# Designing a minibinder for a Marinicauda salina STAS/SEC14 domain-containing protein

Target, the STAS/SEC14 protein or one domain of it: MVDEADDSLDSGIRLEFDREGGFVVARVTGRRTVERGHAARTETVAFLERFDTRRVLLDLRAGDYPPDLDDSAESIIRVFRPLKGLTIALLVRPEQRDLGVVAKVVTTGNWNEMRLFEDVDSARAWLTDAP

Starting minibinder, 86 residues: MLTREEIEERLDRFLADHPDGISEEQLAEFLRENGLADDPMARIAMVAFRQFRRFRKSGAYSPPFAKFPSDAEFLKHAFRIALDNR

The predicted pose of the binder on its target:
């Protein structure tokens, strides 16, 4: 139960507000489960409200997702399902590209805007110029 | 090798032939018949479609997919995104 106890202790998300760009930076770490995802979403939504923004850089690069695309997609989609009206720069490692595209299909279909990036500077630039 | 335009044309015909809904088996056959079964784009679309159907079955007004009233409209959206990100 060590891994489960570690999951129950935190969501594995780190949140910052980028004052210059006016967007939230959300970085996920460690093993990604549905339960940790729900907690991370709750924390992120509260942080977005606190800083009165709907723009977020969501960094998945340090997240450990299941290797099978159906399993990892189910995990992400359950978490992203309630999200509405956000502008999301999704920052992924190259091996996470297919997962990122699935997330974009689902998230864009729910009145969010999402764009995939492998480069942090490009992601930040897009969020800064987003209307 | 099909061009993006050829894929979209064939998809449009397939979607038009199934106005009452599309099964996973029908989508898989469409992909196989068009040489797309091993294409990463097709895998992405299939995974997304499987999730769409799961959530739509749970309720007609499920928030993640409420924008798409039919399987056809969702699939067109899913393929567009997948092709854009090849």
């Amino acid at each position: 139960m060590v891994d489960e106890a570690d999951d129950s202790l935190d969501s594995g998300i780190r949140l910052e507000f980028d004052r210059e760009g006016g967007f939230v930076v959300a970085r996920v770490t460690g093993r990604r489960t549905v339960e940790r995802g729900h907690a991370a979403r709750t924390e992120t939504v509260a942080f977005l409200e606190r800083f009165d923004t709907r723009r977020v850089l969501l960094d998945l690069r340090a997240g450990d997702y299941p290797p099978d695309l159906d399993d990892s997609a189910e995990s992400i989609i359950r978490v992203f399902r309630p999200l509405k009206g956000l502008t999301i720069a999704l920052l992924v490692r190259p091996e996470q590209r297919d997962l990122g595209v699935v997330a974009k299909v689902v998230t864009t279909g729910n009145w969010n805007e999402m764009r995939l990036f492998e480069d942090v500077d490009s992601a930040r630039a897009w969020l800064t110029d987003a209307p | 090798m099909l061009t993006r335009e050829e894929i979209e044309e064939r998809l449009d015909r397939f979607l038009a032939d199934h106005p009452d809904g599309i099964s996973e088996e029908q989508l898989a056959e469409f992909l196989r018949e068009n040489g797309l079964a091993d294409d990463p784009m097709a895998r992405i679309a299939m995974v997304a479609f499987r999730q769409f159907r799961r959530f739509r079955k749970s309720g007609a007004y499920s928030p993640p997919f409420a924008k798409f009233p039919s399987d056809a409209e969702f699939l067109k959206h899913a393929f567009r995104i997948a092709l854009d990100n090849r």

The site is mostly helical. Hydrophobic target residues Leu69, Ile77, Val101, Val102, Val105 and Val106 lie among acidic Asp70, Glu74 and Asp98 and basic Arg78, Arg81, Arg97 and Lys104. The binder meets this surface with helix 3, helix 4 and the loop between them.

Nothing here is measured in a laboratory: every structure and outcome is a computed prediction. Each design is built from and compared with the current lead, initially the starting sequence.

## 1. What do F65W, H77Q and I81M do together?

They are predicted to diminish binding greatly. In helix 4, binder His77 hydrogen-bonds to the backbone of target Val105, whereas glutamine only grazes target Thr108. Binder Met81 trades target Lys104 for Thr108, and the bulkier loop residue Trp65 leaves target Val106 for Gly109, Asn110 and Trp111. Any of these changes could be responsible.

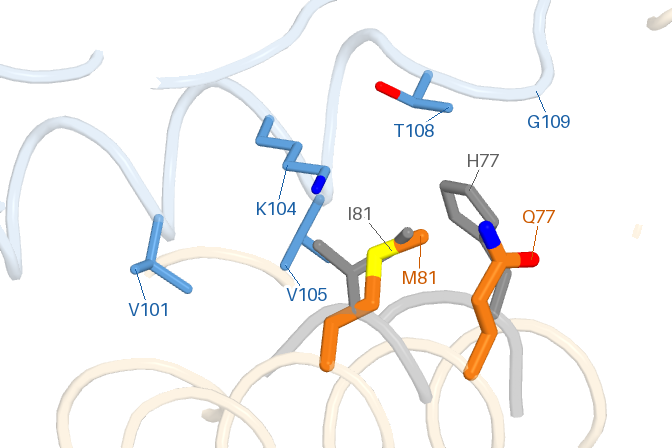
I81M and H77Q near target Lys104, Val105 and Thr108, with old side chains gray, new ones orange and target residues blue. Here and below, any dashes link polar atoms that lie close in one sampled model; the text counts only contacts that most of the models share.

## 2. How does V47Y fare in helix 3?

It comes out far behind in the prediction. Binder Val47 nestles against target Leu69, Asp70 and Val102, but tyrosine keeps only Asp70. The salt bridge from binder Arg43 to target Asp98 also disappears, suggesting that the ring is too large for this spot and disturbs its neighbors.

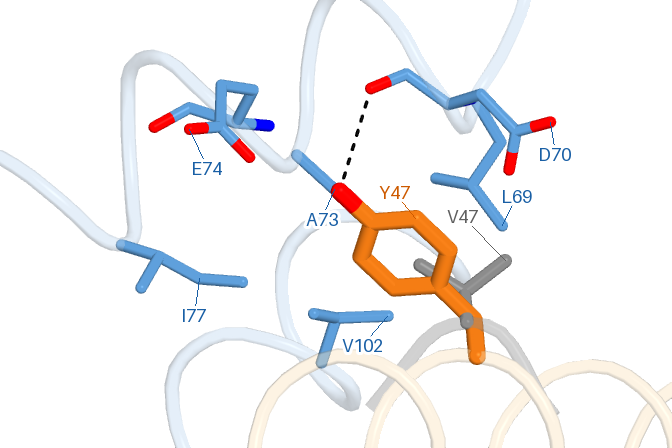
V47Y with target Leu69, Asp70 and Val102.

## 3. What happens with F55K?

Predicted binding is about unchanged, and the mutation is not kept. Binder Phe55 in helix 3 rests on target Ile77 and Arg81, while lysine just brushes Ile77. The ring's contacts appear dispensable in this design.

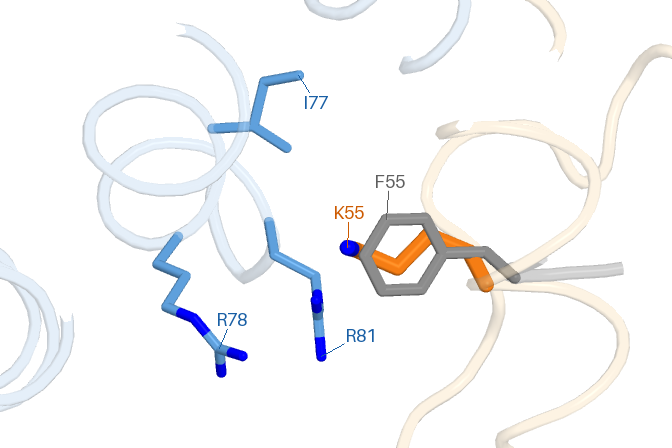
F55K beside target Ile77, Arg78 and Arg81.

## 4. What is the effect of I44F?

This mutation is predicted to diminish binding sharply. Binder Ile44 in helix 3 sits against target Asp98, Val101 and Val102, and phenylalanine loses Val102. Both side chains are hydrophobic, so shape is the likely issue: a flat ring may not fit where branched isoleucine does.

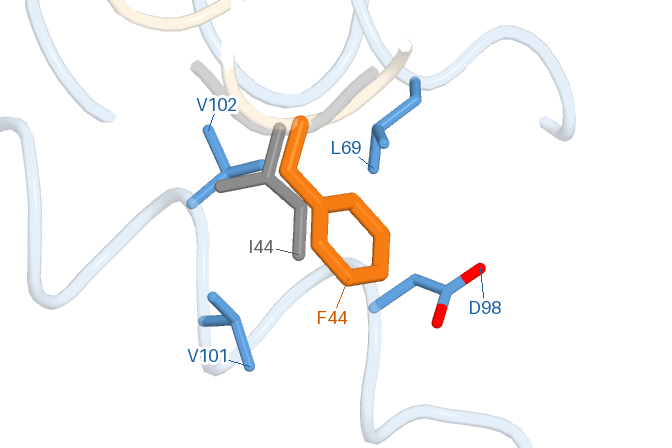
I44F with target Asp98, Val101 and Val102.

## 5. How does the loop mutation P64Q compare?

It comes out ahead in the prediction and becomes the current lead. Binder Pro64 lies against target Arg81, whereas glutamine reaches target Val106. A longer side chain and a freer backbone may let the loop settle more comfortably, even though binder Phe55 and Phe68 lose their packing against target Arg81 and Gly109, respectively.

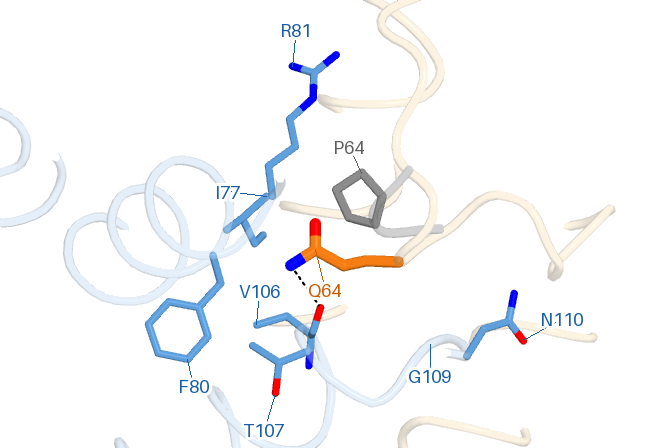
P64Q among target Arg81, Val106 and Asn110.

## 6. Where do I44L, Q64R and H77L leave the design?

The prediction puts it far behind. Binder Leu44 misses target Val102, binder Arg64 gives up target Val106, and binder Leu77 cannot make histidine's side-chain hydrogen bond to the target Val105 backbone. The whole binder also shifts on the target, so the cost cannot be assigned to one mutation.

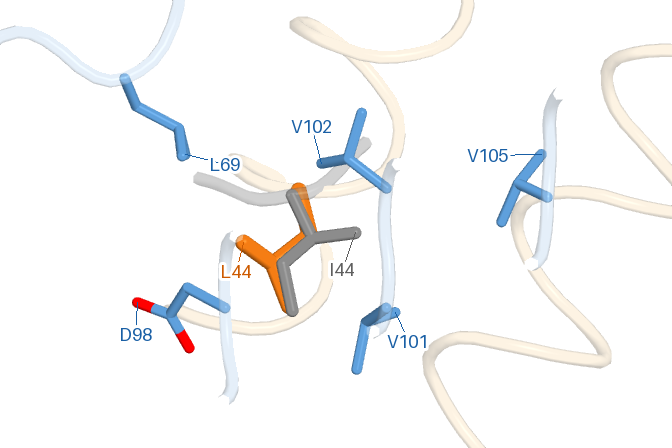
I44L near target Asp98, Val101 and Val102.

## 7. What follows from P63E, K67R and A82R?

Together they are predicted to diminish binding greatly. In the loop, binder Glu63 gains a salt bridge to target Lys84, and binder Arg67 hydrogen-bonds to the target backbone at Thr108 instead of Gly109. In helix 4, Arg82 presses on target Val101, which binder Asn85 no longer does. A charge beside that hydrophobic residue may be costly, but the contacts do not clearly explain the drop.

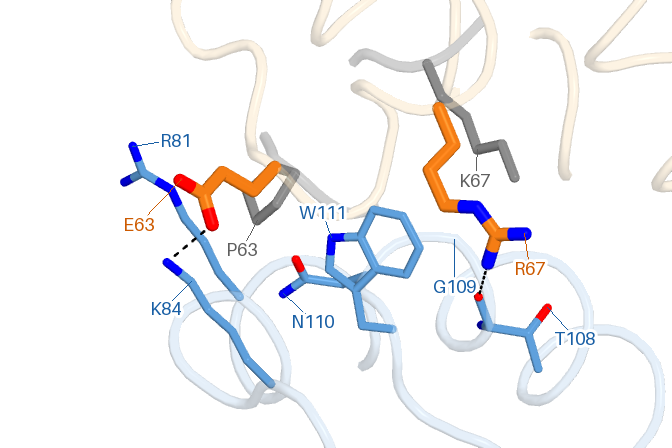
K67R and P63E with target Lys84, Thr108, Gly109 and Trp111.

## 8. Does F55Y change the prediction?

Hardly: it finishes about level with the current lead, and phenylalanine stays. Binder Tyr55 keeps the contact with target Ile77 and adds a hydrogen bond to target Arg81. That bond may do little more than replace bonds to water.

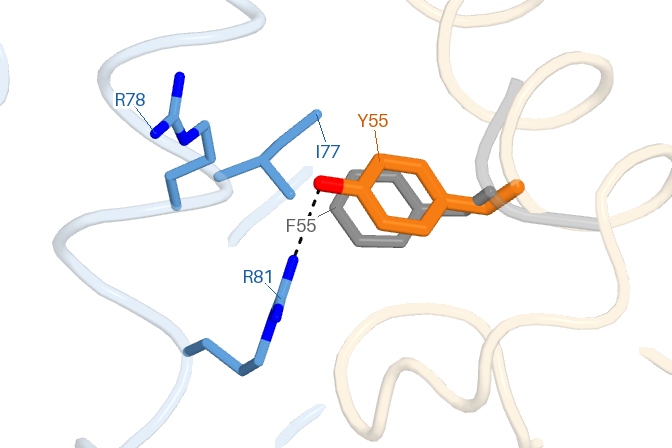
F55Y beside target Ile77, Arg78 and Arg81.

## 9. What do Y61V, P63V and F68Q do in the loop?

They are predicted to diminish binding. None of the new residues holds a steady contact with the target. The backbone hydrogen bond from binder Tyr61 to target Arg81 is lost, as is the salt bridge from binder Arg54 to target Glu74. Since valine has the same backbone groups as tyrosine, the loop has probably changed shape.

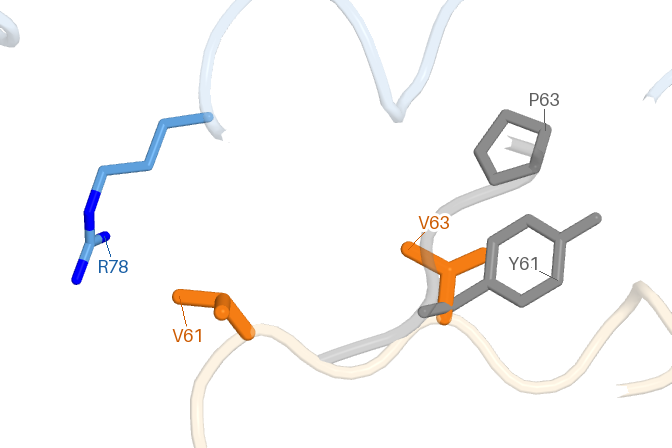
P63V and Y61V near target Arg78, with the old binder laid onto the new pose.

## 10. How does A60D fare?

The prediction is essentially a tie, so the current lead stands. Binder Ala60 in the loop has no steady partner, while aspartate forms salt bridges with target Arg78 and Arg81. The cost of shedding water may offset that attraction, as may a new close approach between binder Arg54 and target Arg78, both positive.

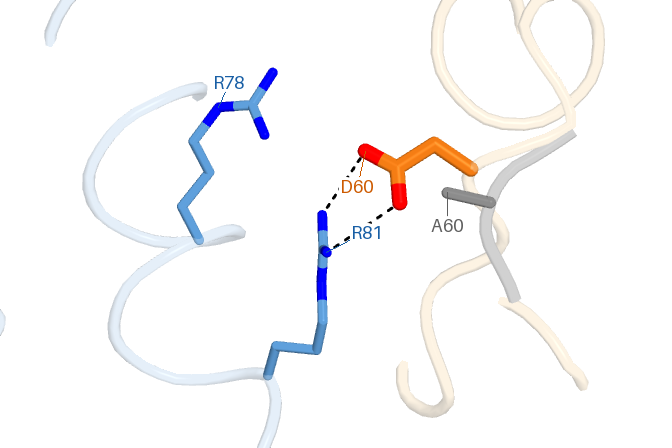
A60D with target Arg78 and Arg81.

## 11. What comes of I44L, F55W and P63N?

This design comes out behind in the prediction. Binder Leu44 retains target Asp98, Val101 and Val102 this time, binder Trp55 spans target Ile77 and Arg78, and binder Asn63 only skims target Asn110. With so little lost, the contacts leave the result unexplained.

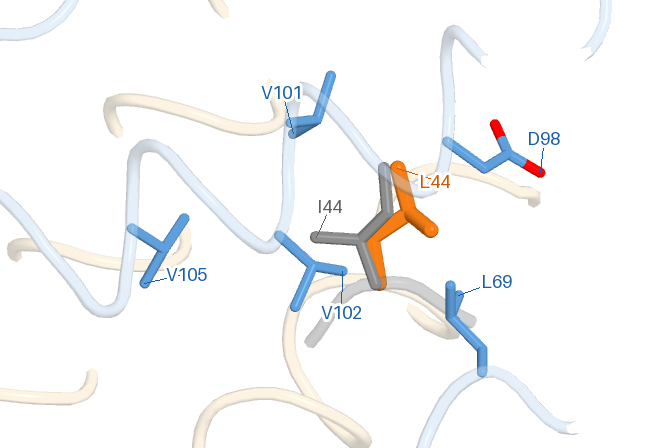
I44L among target Asp98, Val101 and Val102.

## 12. How do R50H, P63L and I81V compare?

They come out far behind in the prediction. Binder Arg50 in helix 3 forms a salt bridge with target Asp70, while the shorter, mostly neutral histidine finds no steady partner. Binder Val81 still meets target Lys104 and Val105, and binder Leu63 remains peripheral. The lost charge pair is a plausible cause, though it is not isolated, and the bridge from binder Arg43 to target Asp98 goes too.

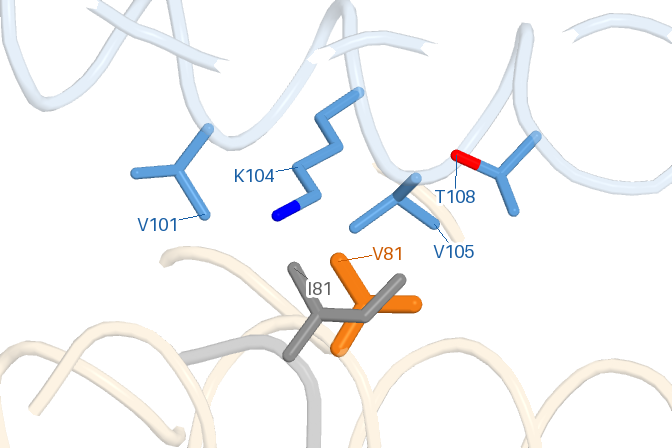
I81V near target Lys104 and Val105.

## 13. What happens with R50E, Y61F and Q64D?

The combination is predicted to diminish binding. Binder Glu50 carries the same charge as target Asp70, and that salt bridge vanishes. Binder Phe61 loses the backbone hydrogen bond to target Arg81. New salt bridges, from binder Asp64 to target Lys84 and from binder Arg43 to target Asp68 and Asp70 in place of Asp98, apparently do not compensate.

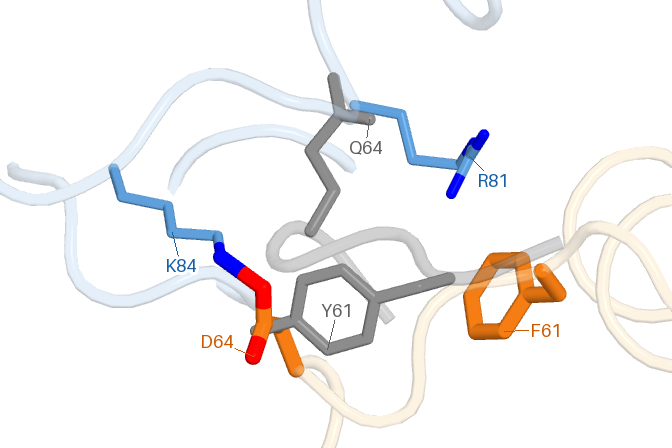
Q64D and Y61F with target Arg81 and Lys84, the old binder laid onto the new pose.

## 14. What does F55M do?

In the prediction, it comes out behind. Binder Met55 touches target Arg81 as well as Ile77, but binder Phe65 loses its own contact with Ile77. Because lysine at binder position 55 makes little difference in the starting design, this indirect loss seems a likelier reason than a strict need for a ring.

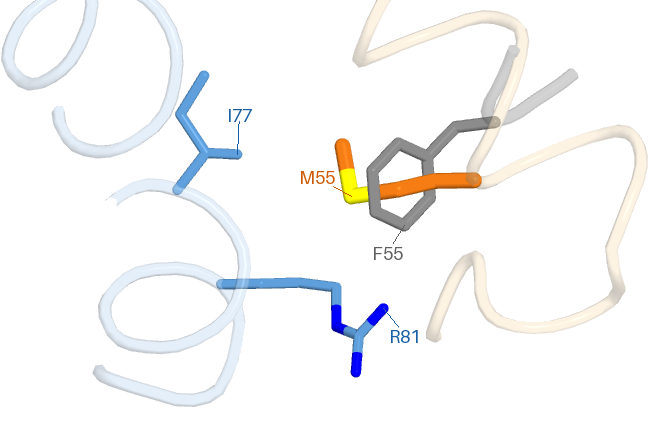
F55M beside target Ile77 and Arg81.

## 15. What follows from A60D, S62V and N85Y?

They are predicted to boost binding, and all three join P64Q in the current lead. Binder Asp60 pairs with target Arg78 and Arg81, and binder Val62 rests on target Ile77 and Arg81, where serine has no steady contact.

In helix 4, Tyr85 keeps asparagine's contact with target Val101, extends over Arg97, Lys104 and Leu116, and hydrogen-bonds through its backbone to Arg97. Since A60D alone is neutral, the added packing probably matters, though the shares of binder Val62 and Tyr85 cannot be separated.

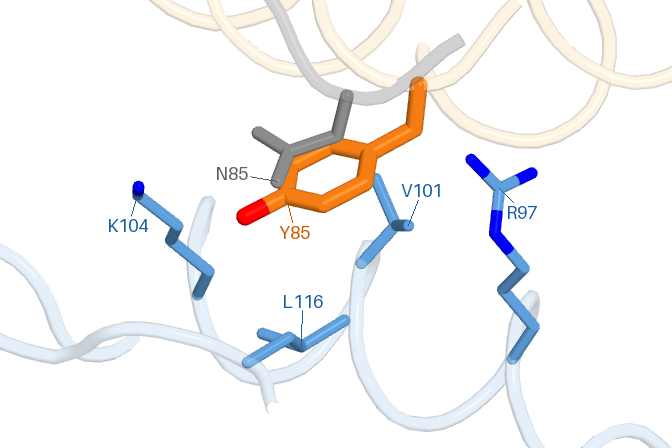
N85Y among target Arg97, Val101, Lys104 and Leu116.

## 16. What is the effect of Y85E?

Predicted binding stays about the same, and tyrosine is retained. Binder Glu85 loses target Leu116 but keeps Val101 and the hydrogen bond to Arg97, while forming salt bridges with Arg97 and Lys104. These target side chains have nonpolar stems and charged tips, so charge pairing may substitute for ring packing.

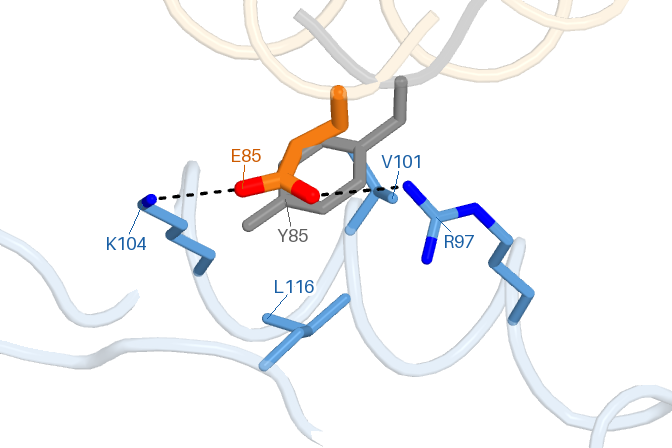
Y85E with target Arg97, Val101, Lys104 and Leu116.

## 17. Where do D60E, A78M and Y85T leave the design?

It comes out far behind in the prediction. Binder Glu60 preserves the salt bridges, but the small Thr85 no longer lies against target Arg97, Lys104 or Leu116. In helix 4, Met78 moves against target Val105 while binder Ala48 loses it. Crowding there and reduced coverage at binder position 85 could both contribute.

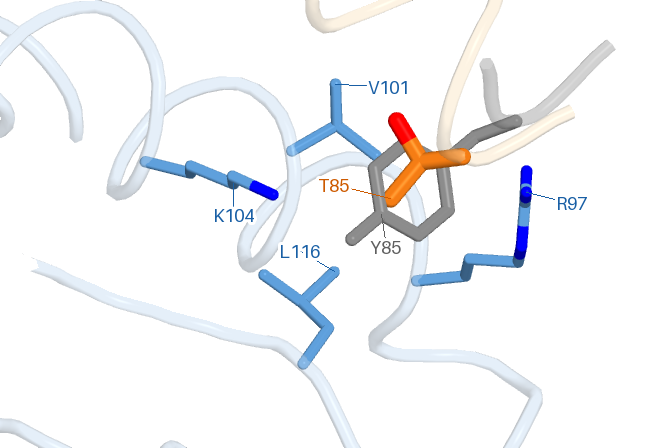
Y85T near target Arg97, Val101, Lys104 and Leu116.

## Which design leads overall?

Design 15, carrying A60D, S62V, P64Q and N85Y, comes out far ahead of the start in the prediction, with a confidently modelled interface.

Its sequence: MLTREEIEERLDRFLADHPDGISEEQLAEFLRENGLADDPMARIAMVAFRQFRRFRKSGDYVPQFAKFPSDAEFLKHAFRIALDYR

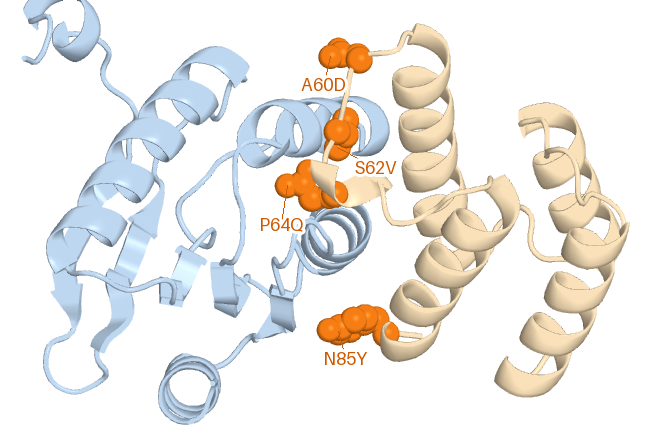
The whole final complex, with the target pale blue, the binder pale orange and side chains that differ from the start as orange spheres.

## What does this target want from a binder?

The predictions favor compact, branched hydrophobic residues on helix 3: Ile44 against target Val101 and Val102, and Val47 against target Leu69. The aromatic replacement tried at each is very costly on its own. They also appear to favor positive binder Arg50 and Arg54 opposite target Asp70 and Glu74, although no single mutation tests this. Binder position 55 tolerates lysine or tyrosine in the designs tried, but methionine is disfavored.

In the loop, the predictions favor glutamine over proline at position 64, where it ultimately hydrogen-bonds to the backbone of target Phe80 and Leu83. Acidic Asp60, the Tyr61 backbone and nonpolar Val62 on the binder gather around target Arg81, while binder Phe65 covers target Ile77 and Val106.

On helix 4, the favored design keeps His77 bonded to the target Val105 backbone, a small Ala78 and a hydrophobic Ile81, all on evidence from combined mutations. Either tyrosine or glutamate suits binder position 85, facing target Arg97 and Lys104. Overall, the predictions favor extending the interface while preserving its close hydrophobic fit, avoiding extra bulk at binder positions 44 and 47, and not counting on an added salt bridge or hydrogen bond alone.